A glutamate projects from a helix beside a valine-rich strand in the target, a bacterial 3-keto-5-aminohexanoate cleavage protein. This site was the docking surface for a 63-residue minibinder.

Target: MAKVIVTVAPTGGMASKAQNHNLPTQPAEIADSVHKSWKEGAAIAALHARRPDDEATCNDGIYRDINRRIRERCDIILNNSTGGGSSGDMLVPRPDGLFESSFEERLKGCEAGAEMATFDGMTFADVHGGREILVVTTPSRCETLAKRMQERGIKPEWEVFGPSTSSRT

Starting binder: RFTLRELRELLRIAERFADAMNQPAFKVRLSAEDDVIVIEVEASGGDGPQIEPERVDDDDLER

This is the structural model for those sequences.
């Protein structure tokens, strides 16, 4: 069998503690889950930050806290998601009654010193919590994200850990 | 493309990490590039393990 690399995503962008009470959402919980996975041989932690109220965010201070707690315990490769999730800081209301994922918030995922960042380079619509949400990643926004990552030495993960666009299909 | 035996082994690997995270409900994404297989194990809000389909290079038999 070929070489196997394991990435763990302890939280994900879409799950909630209401659905799964074992879901780690806060920095200490996330770091503990990551450390346990690293002991089993995980190479990469794909991280999704949450506010203290468990809502989605890409806040760079929260990502720094998560990253620091993990690095105190192990040397797993850190991936801070720039996709975030479908709640909280990620939502911007639109004039047409829809919601849009905040590109300004997504950019913050590049600011916390992770080695990698997940990059959703497509424009698509999703439904979450009864809301239609647009994720708008135009070619110029792709360039902005890529340039931001390059300036910080971040390796983008597009195809392997890329966007879930399952609701489009 | 993955044979049935390969898929069973990759899922067994994924289960170890789900167990380490104390996540009986989890999603698995499999992909391959060149001679490397990548397993992503993600905590889920669902009731049990799920495999998300993804096309992989070479020997993919995704579902």
């Amino acid at each position: 069998m070929a070489k196997v690399i394991v990435t763990v995503a302890p939280t994900g962008g879409m799950a909630s503690k209401a659905q799964n009470h074992n879901l780690p959402t806060q920095p200490a919980e996330i770091a503990d889950s990551v450390h346990k996975s690293w002991k089993e041989g995980a190479a990469i932690a794909a991280l999704h930050a949450r506010r203290p109220d468990d809502e989605a965010t890409c806040n760079d201070g929260i990502y720094r806290d998560i990253n620091r707690r993990i690095r105190e315990r192990c040397d797993i490769i850190l991936n801070n998601s720039t996709g975030g999730g479908s709640s909280g800081d990620m939502l911007v209301p639109r004039p047409d009654g829809l919601f849009e994922s905040s590109f300004e918030e997504r950019l913050k995922g590049c600011e916390a010193g992770a080695e990698m960042a997940t990059f959703d380079g497509m424009t698509f619509a999703d439904v979450h919590g009864g809301r239609e949400i647009l994720v708008v990643t135009t070619p110029s926004r792709c360039e902005t994200l890529a340039k931001r990552m390059q300036e910080r030495g971040i390796k983008p993960e597009w195809e392997v850990f890329g966007p879930s666009t399952s609701s489009r299909t | 493309r993955f044979t049935l035996r390969e898929l069973r082994e990759l899922l067994r690997i994924a289960e170890r990490f789900a167990d380490a995270m104390n996540q009986p409900a989890f999603k698995v994404r499999l992909s391959a590039e060149d001679d490397v297989i990548v397993i992503e194990v993600e905590a889920s809000g669902g009731d049990g393990p799920q495999i998300e389909p993804e096309r992989v290079d070479d020997d993919d038999l995704e579902r």

In the starting model, the binder's second strand paired with the target strand from Lys3 to Ala9, while binder Arg16 formed a salt bridge with target Glu40. All structures and binding effects were computed, not measured. Each mutant was compared with its parent, the best design up to that point. Residues belong to the binder unless assigned to the target.

## Pro24Leu/Glu40Ile/Val41Gln

Pro24 grazed target Asn22, Glu40 lay against target Thr7, and Val41 made backbone hydrogen bonds with target Thr7 and Ala9. The mutant was predicted to bind less strongly than the parent and was set aside.

Leu24 reached target His21 and Asn22, Ile40 barely met target Thr7, and Gln41 kept the backbone bonds. The binder shifted, however, and Gln23 lost its hydrogen bonds to target Asn20 and Asn22. That loss may explain the decline, although no single mutation could be blamed.

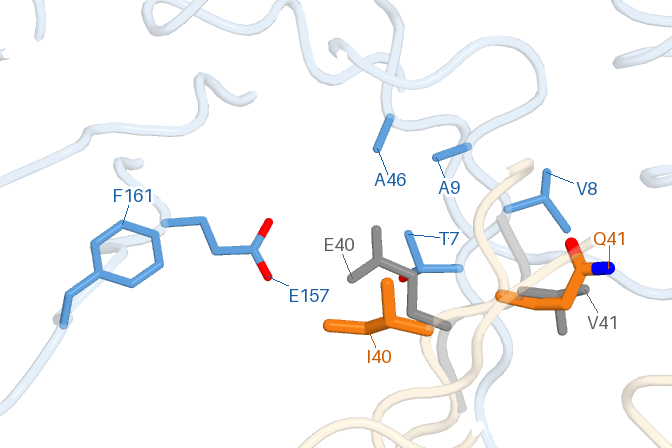
Val41Gln and Glu40Ile near target Thr7, Val8 and Ala9, with old side chains gray, new ones orange and target residues blue. Throughout, dashed lines are the polar contacts of just the one model drawn; some don't hold up in repeat predictions, and the text doesn't count them.

## Lys27Arg/Val38Tyr

Lys27, in the first strand, had no lasting target contact; Val38, in the second, touched target Phe161. Predicted affinity increased, and this mutant became the parent.

Arg27 also stayed clear of the target, while Tyr38 settled against target Ile5 in a shifted pose. An aromatic ring can cover a branched hydrophobic side chain on a neighboring strand, making Tyr38 the likelier contributor, though it was never tested alone.

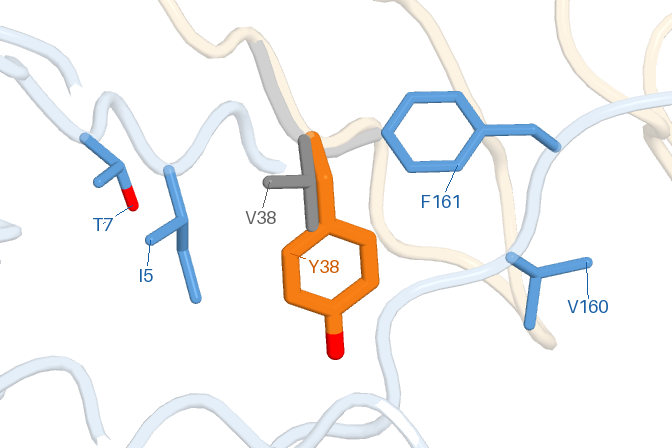
Val38Tyr with target Ile5, Thr7, Val160 and Phe161.

## Phe17Val/Asn22Asp/Ser44Thr

Phe17, on the binder helix, contacted target Val6, Val8, Ser37, Glu40, Gly41 and Ala42. The loop residues Asn22 and Ser44 hydrogen-bonded through their backbones to target Asn22 and Asn20, respectively. Together the mutations helped predicted binding, and all were carried into the new parent.

Val17 touched only target Ser37, Asp22 lost its hydrogen bond, and Thr44 kept its own. Meanwhile Leu10, Arg16 and Met21 came to rest against target Val4, Glu40 and Ser37, respectively. Removing the bulky ring perhaps let the helix seat better, but the mutations were not separated.

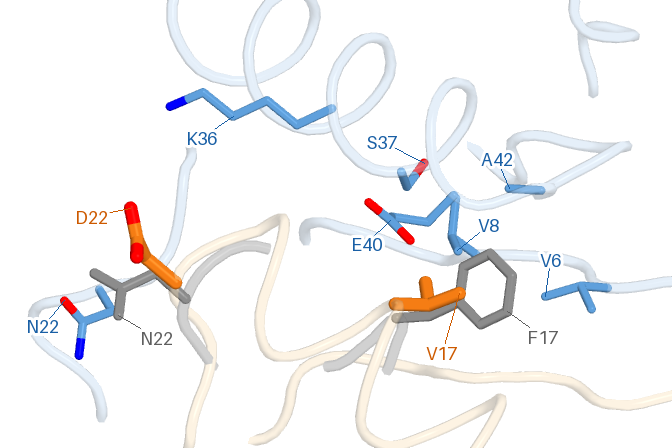
Phe17Val and Asn22Asp with target Val6, Val8, Asn22, Ser37 and Glu40.

## Ala25Arg/Ile39Val

Ala25 skimmed target Asn20 from a loop. Ile39 lay against target Val4 and Val6, its backbone bonded to target Ile5 and Thr7. With both replaced, the modelled interaction persisted essentially unaltered, and the parent was retained.

Arg25 leaned on target Asn20. Val39, one carbon smaller than isoleucine, lost target Val4 but kept target Val6 and the strand pairing, which probably sufficed.

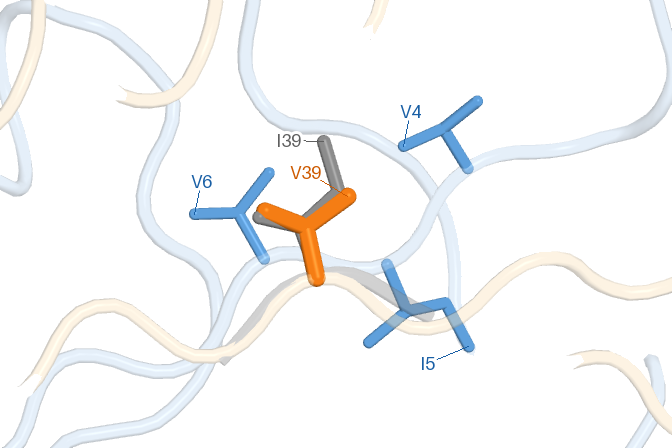
Ile39Val beside target Val4, Ile5 and Val6.

## Glu33Arg/Ile39Val

Glu33, in the first strand, lay just within reach of target Arg168, and Ile39 met target Val4 and Val6. This mutant was predicted to be on par with the parent, which stayed.

Arg33 found no stable partner, and Val39 behaved as before. Tolerance of the charge reversal suggested that any attraction to target Arg168 mattered little.

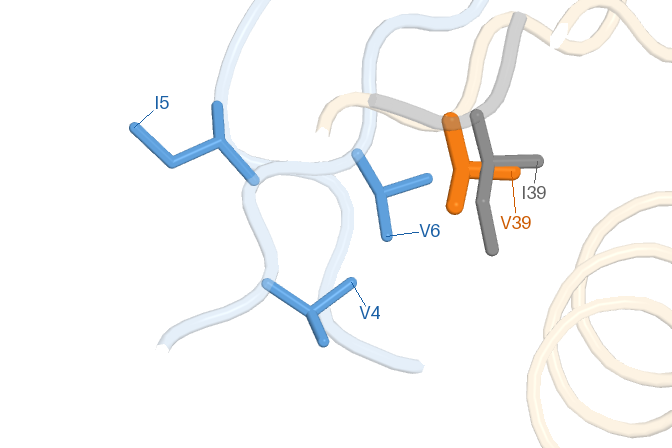
Ile39Val with target strand residues Val4 to Val6.

## Leu10Arg/Ala20Val/Glu42Ile

On the helix, Leu10 touched target Val4, and Ala20 faced target Lys36 and Glu40. Strand residue Glu42 lay against target Ala9 and Gly12. The mutant was predicted to bind far less strongly than the parent and was discarded.

Arg10 hydrogen-bonded to the backbone of target Val4 and lay against that residue and target Val6. Val20 kept alanine's partners, while Ile42 lost target Gly12. The binder moved, breaking the contacts of Glu9 with target Met1, Met21 with target Ser37, and Gln23 with the backbone of target Asn22. Placing a charge among valines may have been costly, as may crowding the target helix with a branched side chain; this mutant could not distinguish the two.

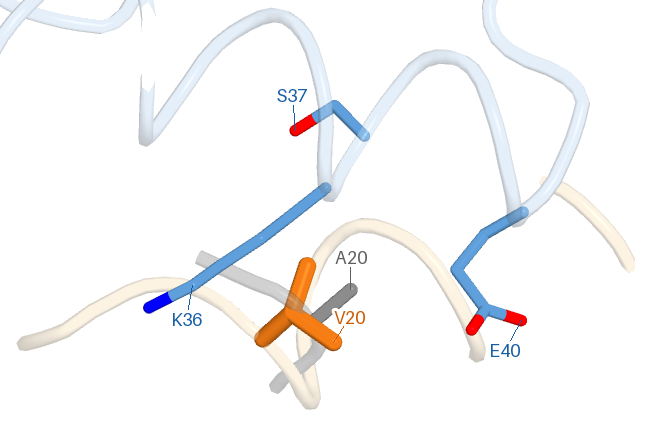
Ala20Val facing target Lys36, Ser37 and Glu40.

## Arg29Glu/Arg55Gly

Neither Arg29, in the first strand, nor Arg55, in the tail, had a persistent target contact. Computed affinity was maintained, and the parent stood.

The replacements also stayed off the interface, so these positive charges appeared dispensable.

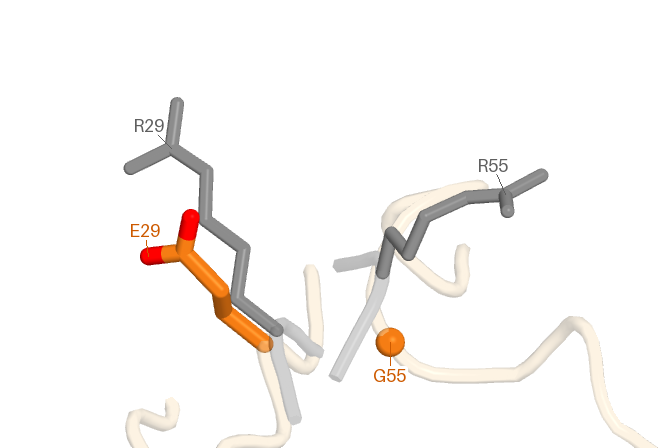
Arg29Glu and Arg55Gly, with no target residue near enough to draw.

## Ile13Leu/Ile39Val/Glu40Arg

Helix residue Ile13 only brushed target Val4 and Val6, which Ile39 contacted more fully, and Glu40 rested on target Thr7. The combination was neutral for predicted binding and was not adopted.

In a shifted pose, Leu13 and Val39 both met target Val6, and Arg40 still covered target Thr7. Arginine, like glutamate, has a hydrocarbon stem that could serve this purpose regardless of charge.

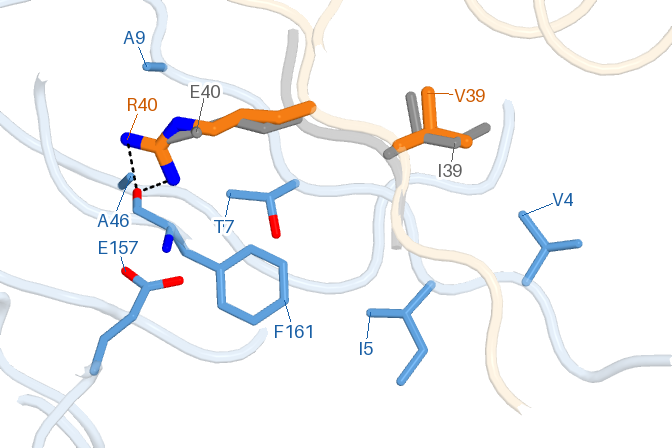
Ile39Val and Glu40Arg near target Val4, Ile5, Thr7 and Glu157.

## Arg5Asp/Ile39Val

Arg5, early in the helix, had no regular target partner, whereas Ile39 sat against target Val4 and Val6. After mutation, the predicted interaction was about as strong as before, so the parent remained.

Asp5 made no contact either, which probably explained why its charge mattered little. Val39 again preserved the strand pairing.

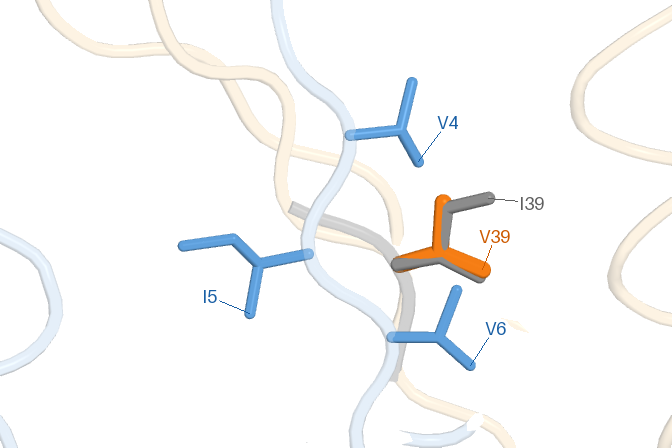
Ile39Val alongside target Val4, Ile5 and Val6.

## Ile39Val/Glu40Arg

These strand neighbors contacted different residues: target Val4 and Val6 for Ile39, target Thr7 for Glu40. The model placed the mutant level with the parent, which was kept.

Val39 gave up target Val4, the pose shifted, and Arg40 added a salt bridge to target Glu157. An exposed ion pair often gains little because both partners must shed water, which may be why no benefit emerged.

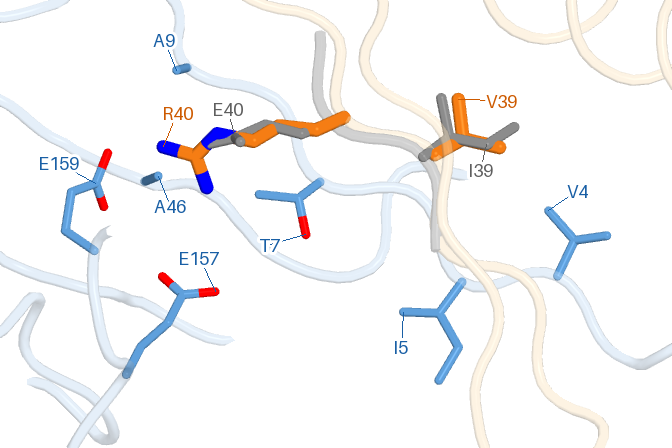
Ile39Val and Glu40Arg with target Val4, Thr7, Glu157 and Glu159.

## Leu11Ala/Ala25Arg/Ile39Val

Helix residue Leu11 made no sustained target contact, Ala25 grazed target Asn20, and Ile39 touched target Val4 and Val6. The mutant was expected to bind about as strongly as the parent and was not carried forward.

Ala11 stayed off the target, while Arg25 and Val39 repeated their earlier contacts. As the binder shifted, Asp22 gained hydrogen bonds to target Asn22, and Arg16 lay less snugly against target Glu40. These changes may have offset each other.

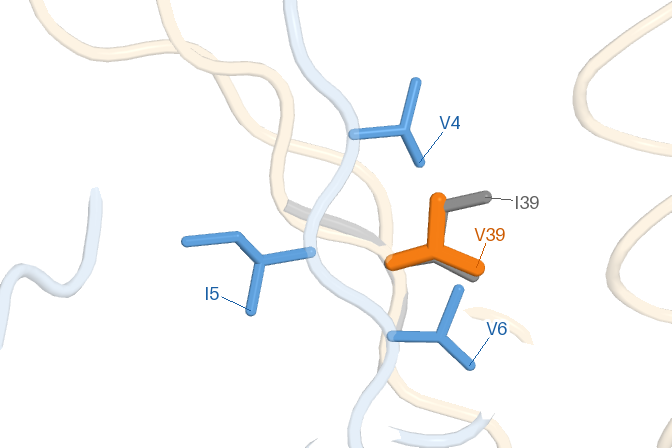
Ile39Val next to target Val4, Ile5 and Val6.

## Ile39Val/Glu40Leu/Asp59Glu

Ile39 and Glu40 lay along the target strand from Val4 to Thr7, while Asp59 was free in the tail. Predicted affinity held steady, leaving the parent in place.

Val39 kept the backbone bonds, Leu40 covered target Thr7, and Glu59 remained free. Position 40 evidently did not require a charge.

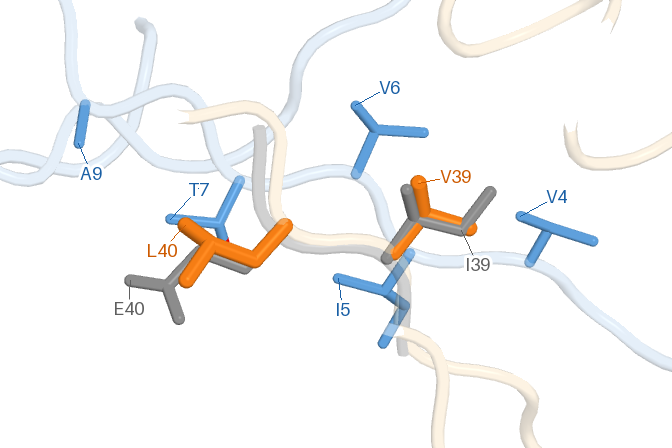
Ile39Val and Glu40Leu beside target residues Val4 to Thr7 and Ala9.

## Ala25Glu/Ala43Pro/Asp59Arg

Ala25 lightly touched target Asn20, Ala43 made a backbone hydrogen bond with target Ala9, and Asp59 had no partner. These mutations hurt predicted binding and were dropped.

Neither Glu25 nor Arg59 engaged the target. Pro43 nestled among target Ala9, Thr11, Gly12, Ala15 and Leu23, but the backbone bond disappeared, the binder moved, and Glu42 lost target Ala9. Proline has no amide hydrogen to donate, so disruption of this end of the strand pairing was a plausible, though unisolated, cause.

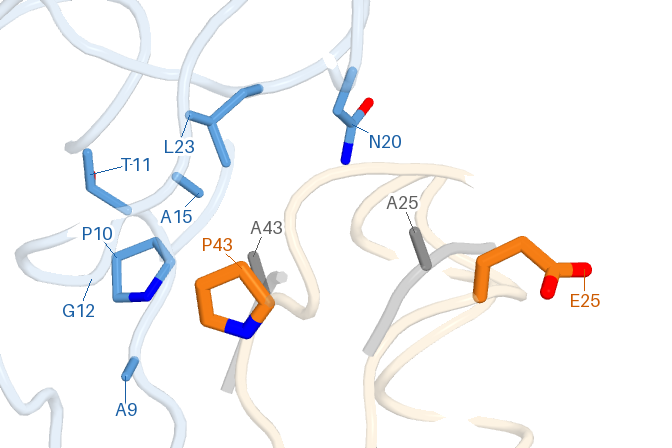
Ala43Pro and Ala25Glu with target Ala9, Thr11, Gly12, Ala15, Asn20 and Leu23.

## Ala25Arg/Glu40Arg

Ala25 sat at the fringe of target Asn20, and Glu40 rested on target Thr7. With both arginines introduced, the computed interaction was much the same, and the parent was retained.

Arg25 lay against target Asn20, Arg40 paired with target Glu157, and Asp22 hydrogen-bonded to target Asn22. Extra polar contacts again brought no clear gain, perhaps because water served these groups equally well.

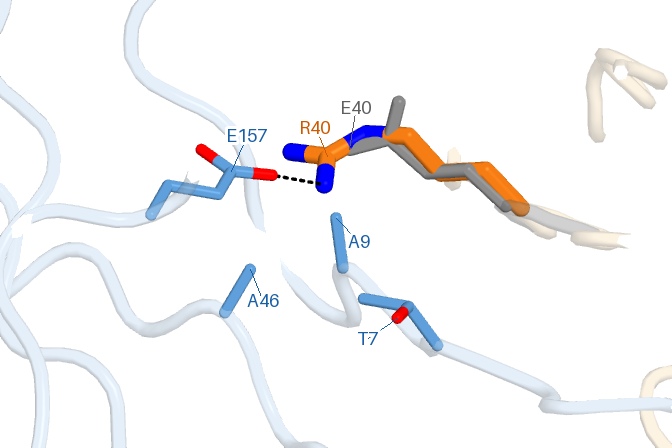
Glu40Arg with target Thr7, Ala9, Ala46 and Glu157.

## Asp34Pro/Asp57Glu/Asp60Glu

Asp34, in the turn between the strands, had no steady contact, and tail residues Asp57 and Asp60 only brushed target Arg168. The prediction was a binder on par with the parent, which stayed.

None of the replacements held onto the target. Proline was probably tolerated here because this position made no hydrogen bond to it.

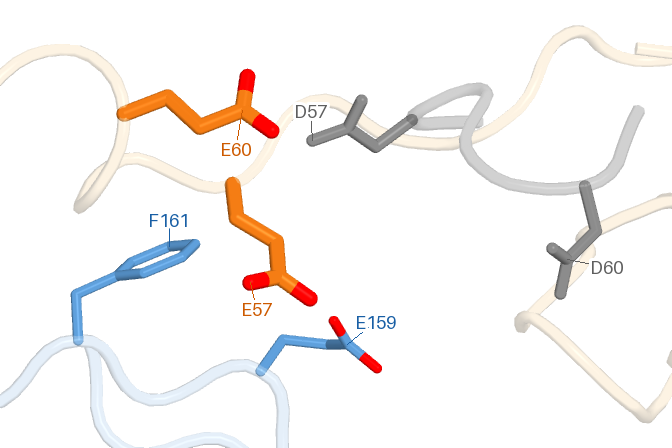
Asp57Glu and Asp60Glu near target Glu159 and Phe161, with the old binder laid onto the new pose.

## Ile13Leu/Ala25Arg

Ile13 made glancing contact with target Val4 and Val6, as did Ala25 with target Asn20. The mutant was predicted to bind less strongly than the parent and was set aside.

Leu13 met target Val6 and Arg25 met target Asn20, while Val17 lost target Ser37. Both mutations had been tolerated in other combinations, and the contacts did not clearly explain this decline.

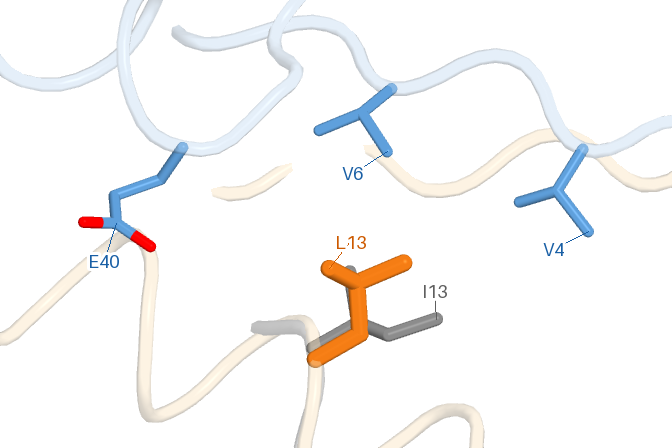
Ile13Leu with target Val4, Val6 and Glu40.

## Arg5Asp/Asp35Gly

Arg5 was clear of the target, while Asp35 began the strand pairing with a backbone hydrogen bond to target Lys3. Modelled affinity was maintained, and the parent was kept.

Asp5 stayed free, and Gly35 lost the bond, only skimming target Ala2 and Lys3 in a shifted pose. This end of the pairing apparently could fray at little cost. Val17 also lost target Ser37, so that loss alone was unlikely to explain the preceding mutant.

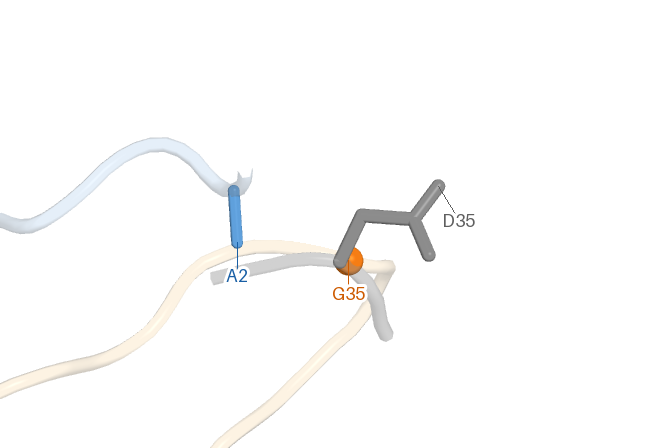
Asp35Gly beside target Ala2.

## Arg16Lys/Asp57Tyr/Asp60Asn

Arg16 lay against target Glu40 and formed a salt bridge with it; Asp57 and Asp60 grazed target Arg168. The changes were neutral for predicted binding and were not adopted.

Lys16 preserved both interactions, suggesting that either long, positive side chain would serve. Tyr57 and Asn60 found no lasting partners.

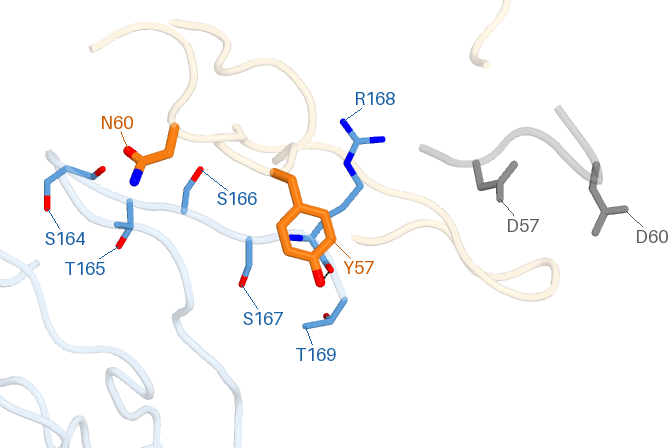
Asp57Tyr and Asp60Asn near target residues Ser164 to Thr169, with the old binder laid onto the new pose.

## What the predictions favored

The best design carried Phe17Val/Asn22Asp/Lys27Arg/Val38Tyr/Ser44Thr. It had a confidently modelled interface and was predicted to bind better than the starting binder.

Final binder: RFTLRELRELLRIAERVADAMDQPAFRVRLSAEDDVIYIEVEATGGDGPQIEPERVDDDDLER

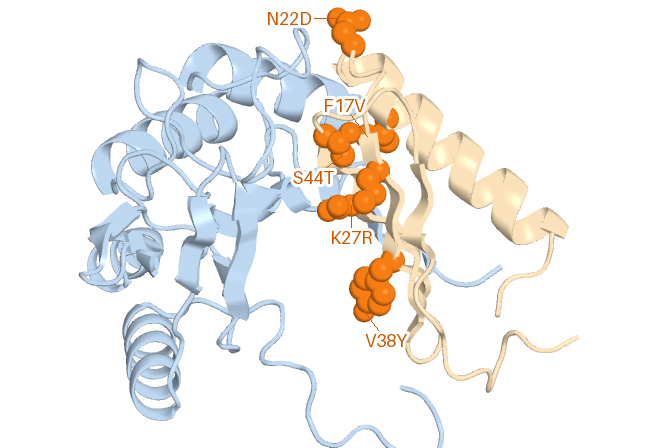
The final complex, with the target pale blue, the binder pale orange and the mutated side chains as orange spheres.

The predictions favored a binder strand whose backbone at positions 37, 39, 41 and 43 paired with target Lys3, Ile5, Thr7 and Ala9. Along it, they favored tyrosine at 38 over target Ile5 and isoleucine or valine at 39 against target Val6. Glutamate, arginine or leucine could cover target Thr7 from position 40.

On the helix, the favored arrangement had leucine at 10 against target Val4, arginine or lysine at 16 beside target Glu40, and compact residues at 17 and 20, with Met21 reaching target Val8, Ser33 and Ser37. In the loops, Gln23 hydrogen-bonded to target Asn20 and Asn22, and the Thr44 backbone to target Asn20.

The substitutions to avoid, each implicated only in combination, were chiefly arginine at 10, valine at 20, isoleucine at 42 and proline at 43, along with changes that dislodged Gln23. Altering charges in the tail or adding polar contacts at the rim offered no predicted advantage.